Side-chain swaps in a minibinder against a DUF6673 domain-containing protein

The target is a DUF6673 domain-containing protein from Ruthenibacterium.

Target sequence: MATIKVLDTELELDLLDADELEKVDAALQAVEGDAQQDPALSQADNMRKQVGAVRKAFDTIFGEGTGLRVMGEKNHLGVALTAFAQLTDAVQTQRAEFERSISSIKAKYSPNRAQRRAAAKK

Starting binder sequence: SIERAVRVLLILFKLLVRLLIFLIQNYDGNDEDAEIIEEAFEKIQETQEKIEKLAEEMPPPEREKIEKILREKLEEAEKAMREFRERRQ

Backbone model:
């Protein structure tokens, strides 16, 4: 199983497992509506709602209590955005590493492409 | 499947955009939040590019829906970023 790190917490996520991907997909769909900003709420209550939605996303994906472990009790937008961006990066990285691995096997005759691209960005 | 991977990334992308815009709206000038905002926008752009690549393998009706959502949300994020950067200047 692949280990990812969000803030200071290590979590297990393996989106190359089709059943796990399906489970995460369903969990994220259920949470998506909860993150909407409500114009009837105060700014502070909307902050609590947004941070709470991020906490719930972690709980739904990884299990109850995970959002608290990752983000703590504070309703800080910056912490929530950082945690969620790191989760997104981990998801992206898992898919990119798998695709890169498959492409590397297929592109056996062009081994230095990635190296040339990195050099060109200087 | 590819459709599920795209859907997962799209939900994450939409939530990232929503959080980014809300943090910008509540930005008080501190440098730590400014750095978080810039890094999150970079992640949003990377995620959008990944979704576009994966969506190329989907049926045209689904691909077009996804591309529309990406375009609309990225435009919202870009507008918010321009306002954020202008406030810092």
């Amino acid at each position: 199983m692949a280990t990812i790190k969000v803030l200071d917490t290590e979590l297990e996520l393996d989106l190359l497992d089709a059943d796990e991907l399906e489970k995460v997909d369903a969990a994220l769909q259920a949470v998506e509506g909860d993150a909407q900003q409500d114009p009837a709420l105060s700014q502070a209550d909307n902050m609590r709602k947004q941070v709470g939605a991020v906490r719930k996303a972690f709980d739904t994906i990884f299990g109850e209590g995970t959002g608290l472990r990752v983000m703590g009790e504070k309703n800080h937008l910056g912490v929530a955005l950082t945690a969620f961006a790191q989760l997104t990066d981990a998801v992206q990285t898992q898919r990119a590493e798998f695709e890169r691995s498959i492409s590397s096997i297929k592109a056996k005759y062009s081994p230095n492409r990635a190296q040339r691209r990195a050099a060109a960005k200087k | 499947s590819i459709e599920r991977a795209v859907r997962v990334l799209l939900i994450l992308f939409k939530l990232l955009v929503r959080l980014l815009i809300f943090l910008i709206q509540n930005y008080d000038g501190n440098d730590e939040d400014a750095e978080i905002i810039e890094e999150a926008f970079e992640k949003i752009q990377e995620t959008q590019e990944k979704i576009e690549k994966l969506a190329e393998e989907m049926p045209p009706p689904e691909r077009e829906k996804i591309e529309k959502i990406l375009r609309e949300k990225l435009e919202e994020a870009e507008k918010a970023m321009r306002e954020f950067r202008e406030r810092r200047q």

All structures and binding effects here are computed, not measured, and may be mistaken.

The first candidate is Ile11Lys/Thr47Tyr. Ile11, in the binder's first helix, rests on target Leu28, Gln29 and Glu32, while Thr47, in its second, meets target Thr88 and hydrogen-bonds to Gln92. The pair scores below the starting binder, which remains the working design. Lys11 only grazes target Glu32 and Tyr47 finds no lasting partner, so both larger side chains seem to fit less closely.

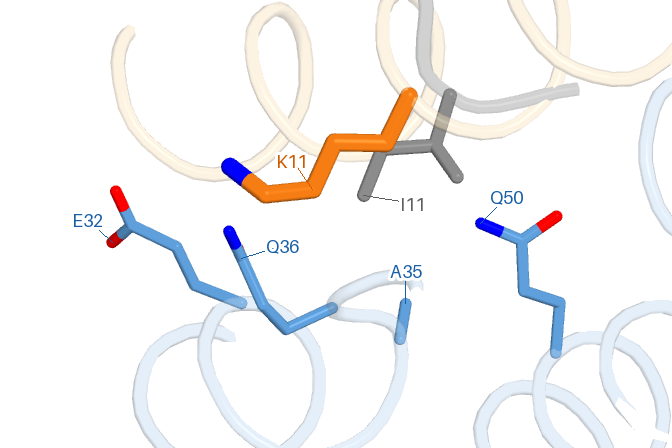
Ile11Lys near target Glu32, Ala35, Gln36 and Gln50, with the old binder overlaid on the new pose, the old side chain gray, the new one orange and target residues blue. Only one of the repeated predictions is pictured each time, with dashes for its possible hydrogen bonds; the discussion ignores those that don't recur across predictions.

Leu12Val/Arg18Ile alters two first-helix positions. Leu12 lies against target Leu28, Phe84, Thr88 and Val91, and Arg18 touches target Ala35 and Gln36 and hydrogen-bonds to the Glu32 backbone. The calculation strongly disfavors the candidate. Val12 retains only target Thr88, and Ile18 makes no stable contact. Isoleucine lacks arginine's reach and hydrogen-bonding groups, which may account for much of the loss.

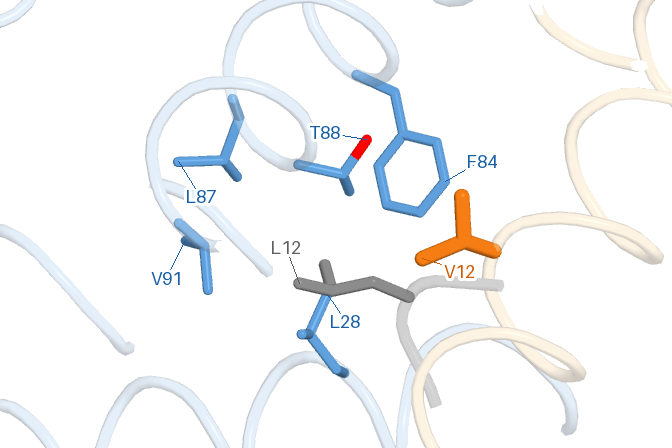
Leu12Val beside target Leu28, Phe84, Thr88 and Val91.

In Arg7Ala/Glu46Arg, the swaps replace a first-helix salt bridge partner of target Asp25 and a second-helix glutamate near the like charge of target Asp89. The result is computed to be highly unfavorable. Neither new residue engages the target, and binder Lys43 loses its bridge to target Asp89. Losing two ion pairs may outweigh any relief from repulsion.

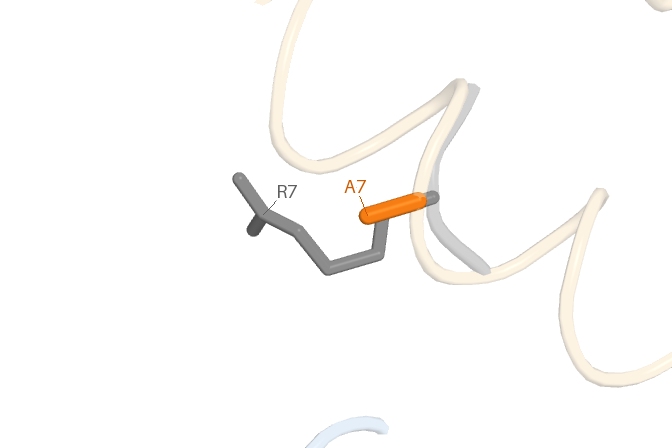
Arg7Ala, with the old binder overlaid on the new pose and no target residue close enough to draw.

Leu9Phe/Leu15Ala changes first-helix leucines that touch target Val91 and Phe84, respectively. It scores far below the working design. Phe9 extends to target Gln92 and Arg95, and Ala15 still meets Phe84, but binder Arg4 loses its salt bridge to target Asp25. Alanine probably leaves space unfilled, or the new ring may nudge the helix.

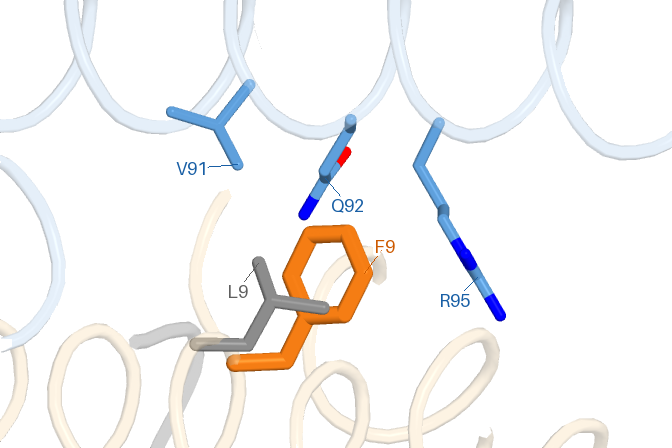
Leu9Phe beside target Val91, Gln92 and Arg95.

Arg4Asp/Arg7Gln replaces both first-helix arginines that pair with target Asp25; Arg4 also lies along target Leu21 and Glu22. The change is predicted to be damaging. Asp4 merely brushes target Arg95, and Gln7 has no consistent partner. Both bridges are gone, and aspartate likely suits this acidic, partly nonpolar patch poorly.

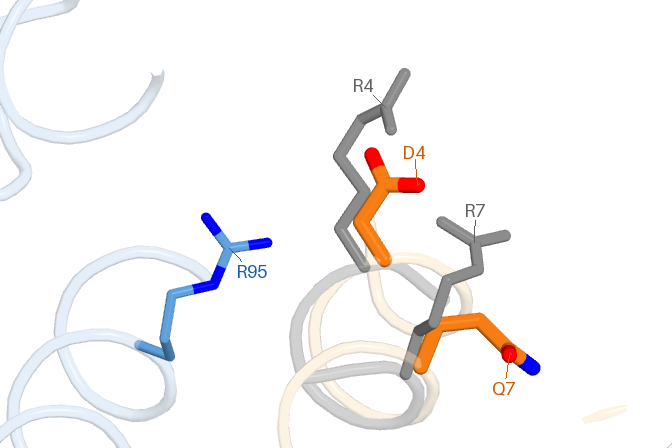
Arg4Asp/Arg7Gln with target Arg95, the old binder overlaid on the new pose.

Leu15Lys/Leu16Gln acts on the middle of the first helix, where both leucines touch target Phe84 and Leu16 also meets Ala85 and Thr88. This candidate is computed to be very unfavorable, and its placement on the target is uncertain. Burying a charge and an amide against a hydrophobic surface is probably costly, since both must shed water.

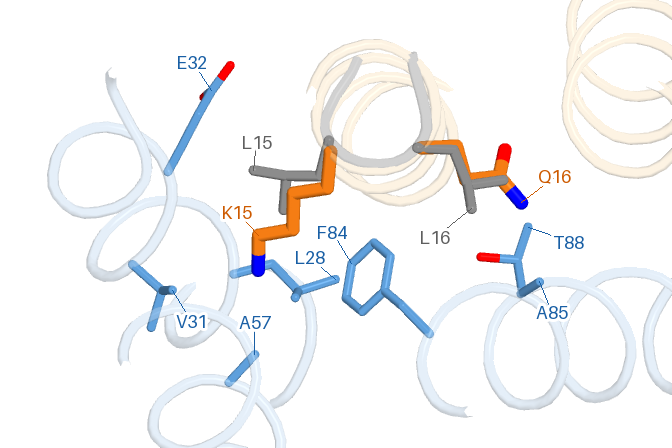
Leu15Lys/Leu16Gln overlaid on the earlier pose, near target Leu28, Glu32, Phe84, Ala85 and Thr88.

Leu12Ile/Ile36Leu exchanges isomers at binder Leu12, beside target Leu28, Phe84, Thr88 and Val91, and at second-helix Ile36, beside target Gly78 and Leu81. The calculation heavily disfavors it and yields no reliable arrangement of the complex. Altered branching could disturb the interface or the binder's own fold, but the contacts do not explain so large an effect.

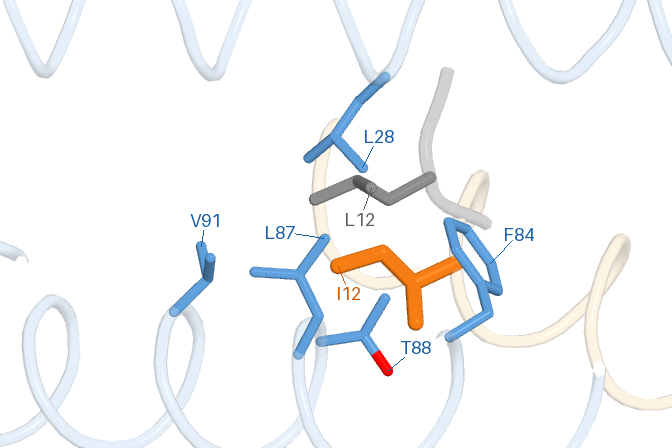
Leu12Ile among target Leu28, Phe84, Thr88 and Val91.

With Lys14Ala/Leu15Phe, the first helix exchanges a lysine paired with target Glu32 and a leucine touching target Phe84. The candidate scores below the working design. Phe15 keeps Phe84 and adds target Val31, Ala35 and Val54, while Ala14 contacts nothing steadily. The lost salt bridge may cost more than the ring gains, or its bulk may explain the contacts lost at binder positions 4, 8 and 9.

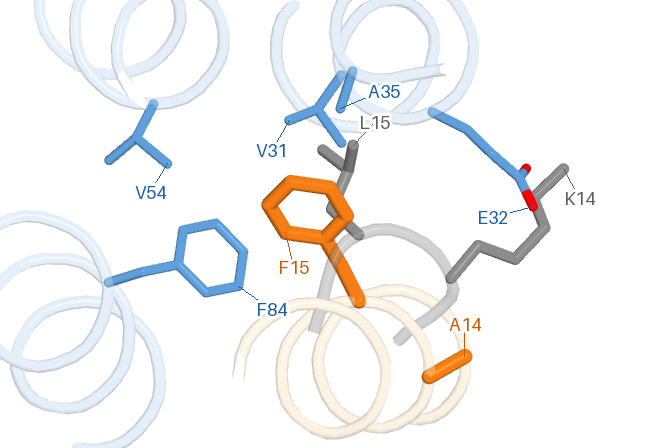
Lys14Ala/Leu15Phe near target Val31, Glu32, Ala35, Val54 and Phe84.

Arg18Trp/Gln25Arg changes the first-helix arginine that bonds to the target Glu32 backbone, along with a glutamine that skims target Gln37. The pair is predicted to be severely damaging, with no dependable binding position. A rigid indole probably cannot reproduce arginine's flexible polar contacts, although Arg25 may contribute.

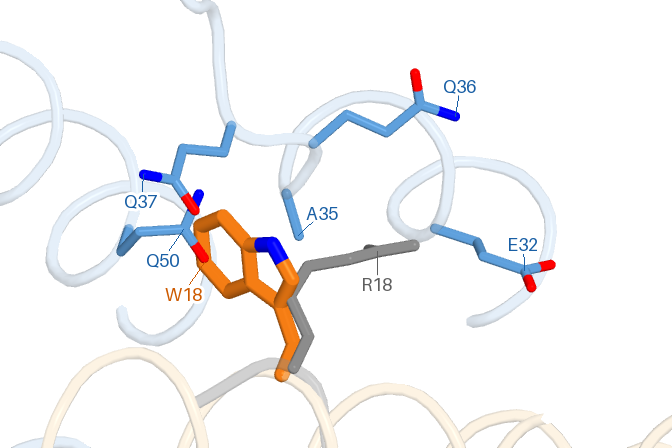
Arg18Trp overlaid on the earlier pose, near target Glu32, Ala35, Gln36, Gln37 and Gln50.

Arg7Leu/Leu16Phe replaces the binder arginine bridging to target Asp25 and the leucine seated on target Phe84, Ala85 and Thr88. It scores far below the working design, and the modelled placement is unreliable. The ring may be too large for a site so close to the target helix, and the salt bridge is forfeited too.

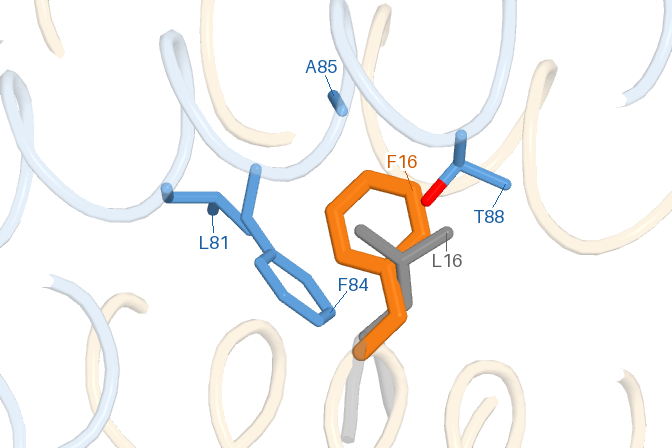
Leu16Phe overlaid on the earlier pose, beside target Leu81, Phe84, Ala85 and Thr88.

In Arg4Leu/Ile11Thr, the outgoing binder arginine touches target Leu21 and Glu22 and pairs with Asp25, while the isoleucine meets target Leu28, Gln29 and Glu32. The candidate is predicted to be advantageous and becomes the working design. Leu4 touches all three of arginine's partners, suggesting that nonpolar contact can replace the charge here. Thr11 stays against target Leu28 and Glu32 and hydrogen-bonds to Gln29, so a compact branched residue with a hydroxyl seems to suit this mixed surface.

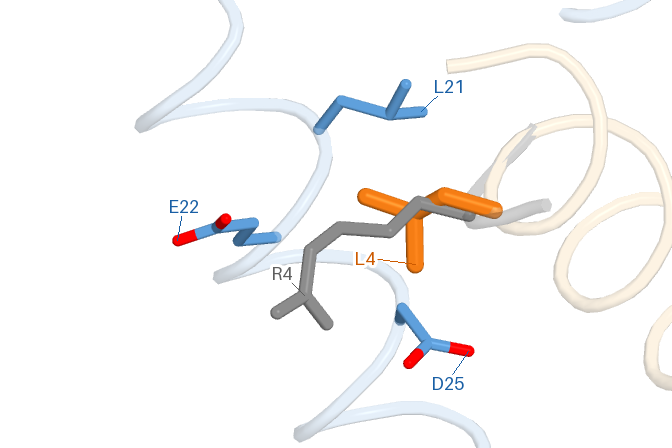
Arg4Leu against target Leu21, Glu22 and Asp25.

Arg18Asn/Asn26Thr alters binder Arg18, which reaches target Glu32, Ala35 and Gln36, and Asn26, which touches target Leu77 from late in the first helix. The calculation strongly disfavors the pair. Asn18 hydrogen-bonds to target Gln50 instead, and Thr26 makes only glancing contact with target Gln43. Asparagine appears too short to preserve arginine's contacts, so polarity alone may not suffice.

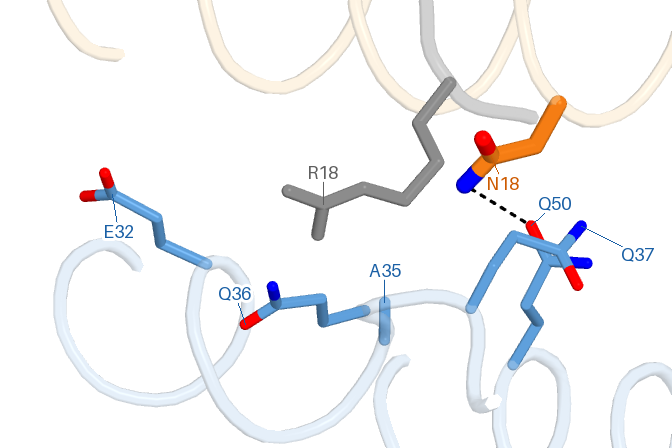
Arg18Asn near target Glu32, Ala35, Gln36, Gln37 and Gln50.

Ala40Trp/Lys43Tyr changes the second helix, where Ala40 touches target Leu81 and Lys43 forms a salt bridge with target Asp89. The outcome is computed to be highly unfavorable. The binder shifts, leaving Trp40 against target Gly78 and Tyr43 without a stable partner. Binder Lys50 takes over the bridge, but the two rings likely crowd a closely fitted helix.

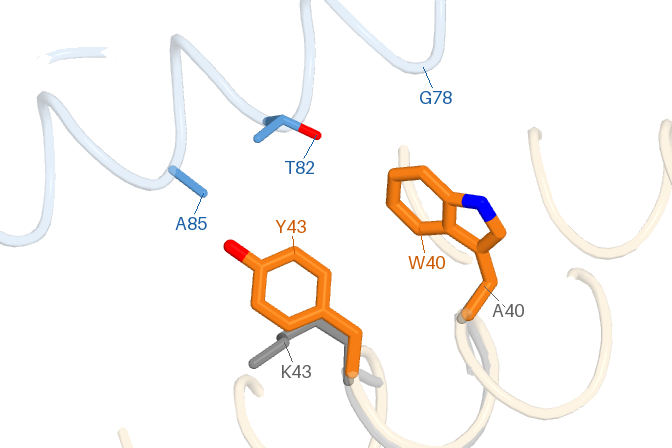
Ala40Trp/Lys43Tyr near target Gly78, Thr82 and Ala85, with the old binder overlaid on the new pose.

Ser1Trp/Leu16Tyr involves the binder's N-terminal serine, in faint contact with target Leu21, and the leucine facing target Phe84, Ala85 and Thr88. This is predicted to be very damaging, leaving the docking in doubt. Because Ser1 is peripheral, the likelier cause is tyrosine's bulk at position 16.

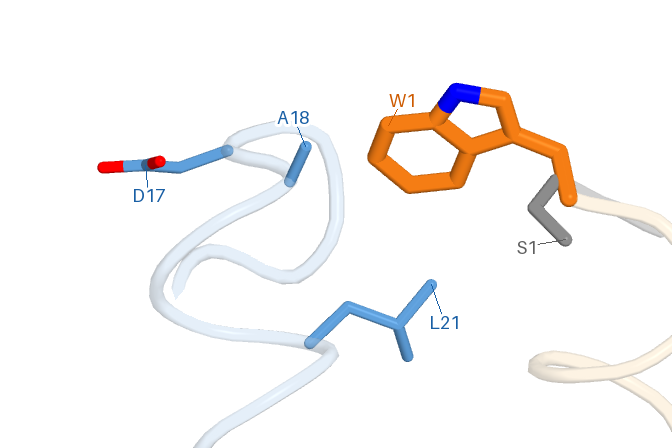
Ser1Trp overlaid on the earlier pose, near target Asp17, Ala18 and Leu21.

Leu15Ile/Phe22Asn changes the leucine touching target Phe84 and a first-helix phenylalanine surrounded by target Gln37, Gln43, Asn46, Met47, Gln50 and Leu77. It scores above the working design and replaces it. Ile15 keeps Phe84 and adds target Glu32 and Ala35. Asn22 hydrogen-bonds to target Gln37 and Gln50 while still touching Leu77. An amide plausibly suits this glutamine-rich site better than a ring, though either swap could supply the gain.

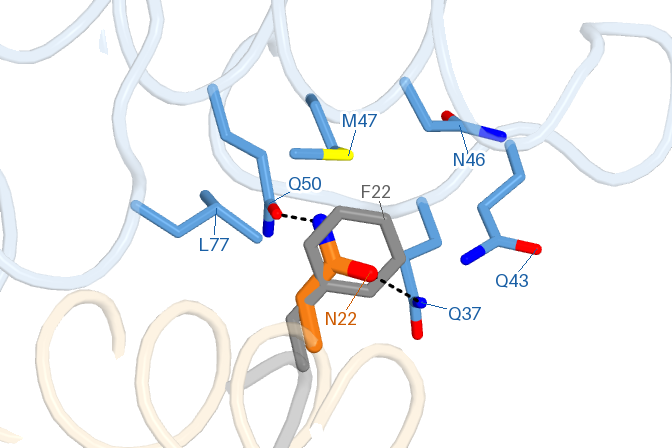
Phe22Asn among target Gln37, Gln43, Asn46, Met47, Gln50 and Leu77.

Leu4Ile/Leu19Phe replaces first-helix Leu4, on target Leu21, Glu22 and Asp25, and Leu19, on target Gln50, Val54, Leu81 and Phe84. The calculation disfavors it. Ile4 keeps only Leu21, while Phe19 gains target Ala35, Leu77 and Ala80 but leaves Phe84. Neighboring contacts rearrange, suggesting that the ring spreads wider without fitting better.

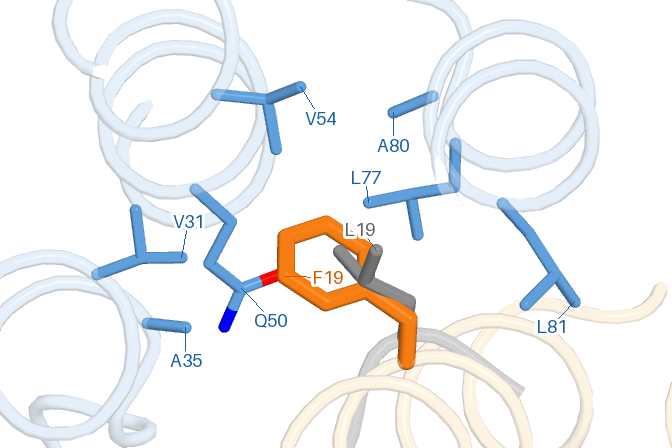
Leu19Phe among target Ala35, Gln50, Val54, Leu77, Ala80 and Leu81.

Leu9Glu/Lys50Ile exchanges a first-helix leucine touching target Val91 and a second-helix lysine paired with target Glu99. The candidate is computed to be favorable, and both swaps enter the working design. Glu9 forms a salt bridge with target Arg95 and a hydrogen bond with Gln92, which Ile50 also touches. Adding an acid and removing a positive charge near target Arg95 probably improves the electrostatic match.

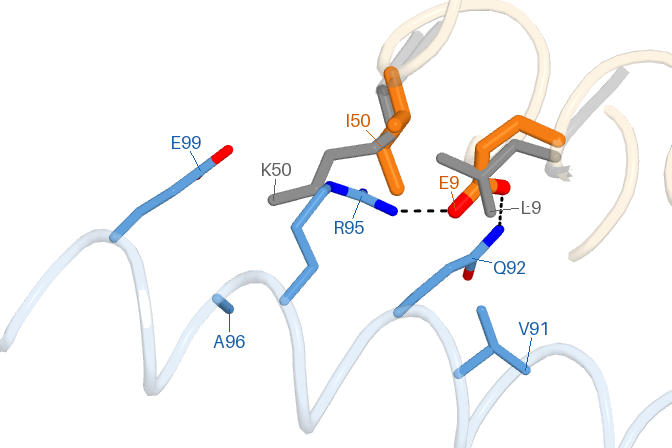
Leu9Glu/Lys50Ile near target Val91, Gln92, Arg95 and Glu99.

Glu9Leu/Lys43Ala replaces binder Glu9, bonded to target Gln92 and Arg95, and Lys43, which now touches target Thr88 and bonds to Asp89 and Gln92. The pair scores below the working design. Leu9 simply rests against target Gln92, and Ala43 only skims it and Ala85. The loss of two salt bridges and their accompanying hydrogen bonds is the likely reason.

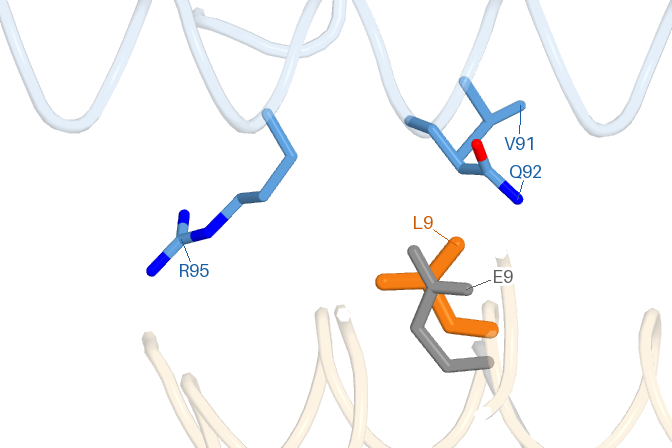
Glu9Leu beside target Val91, Gln92 and Arg95.

Arg7Glu/Leu12Ser changes the binder arginine that pairs with target Asp25 and touches Gln29, and the leucine against target Leu28, Phe84, Thr88 and Val91. It is predicted to be tolerated, scoring about level, and is not carried forward. Glu7 hydrogen-bonds to target Gln29 despite the nearby charge of Asp25, and Ser12 keeps only target Phe84. The contacts do not explain this tolerance, which cautions against blaming earlier losses on position 7 or 12 alone.

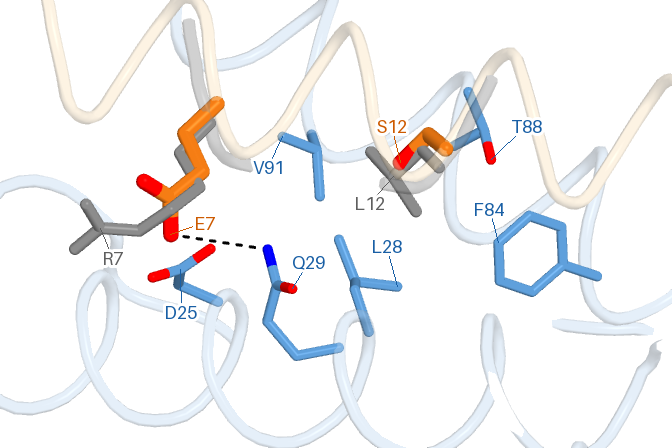
Arg7Glu/Leu12Ser near target Asp25, Leu28, Gln29, Phe84, Thr88 and Val91.

The best design overall carries Arg4Leu/Leu9Glu/Ile11Thr/Leu15Ile/Phe22Asn/Lys50Ile. It scores far above the starting binder, and its interface is modelled with confidence.

Final binder sequence: SIELAVRVELTLFKILVRLLINLIQNYDGNDEDAEIIEEAFEKIQETQEIIEKLAEEMPPPEREKIEKILREKLEEAEKAMREFRERRQ

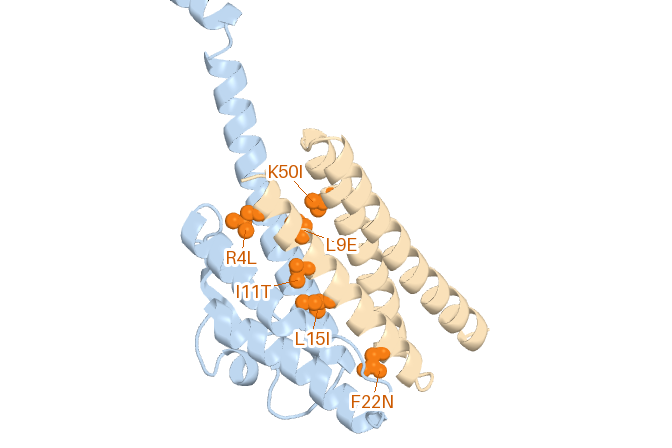
The final complex, with the target pale blue, the binder pale orange and side chains that differ from the start as orange spheres.

Because every swap comes paired, preferences at single positions are inferences. The predictions favor medium-sized aliphatic residues in the middle of the binder's first helix, with Ile15, Leu16 and Leu19 covering target Phe84 and its neighbors. Aromatic rings at these positions, lysine or alanine at 15 and glutamine at 16 all occur in disfavored candidates. Leu4 suits the patch around target Leu21, and the second helix does best with Ile36 and a small Ala40 against target Leu81.

Around this core, the predictions favor matched polar groups: binder Glu9 for target Arg95, Thr11 for Gln29, Lys14 for Glu32, Asn22 for Gln37 and Gln50, and Lys43 for Asp89, with an uncharged Ile50 beside target Gln92. Binder position 18 appears to need arginine's length and hydrogen bonding to reach target Glu32 and Gln36. Binder Arg7 and Leu12 are reasonable to keep, though neither appears indispensable. Above all, the calculation disfavors added bulk at close-fitting sites and polar side chains at binder positions 15 and 16.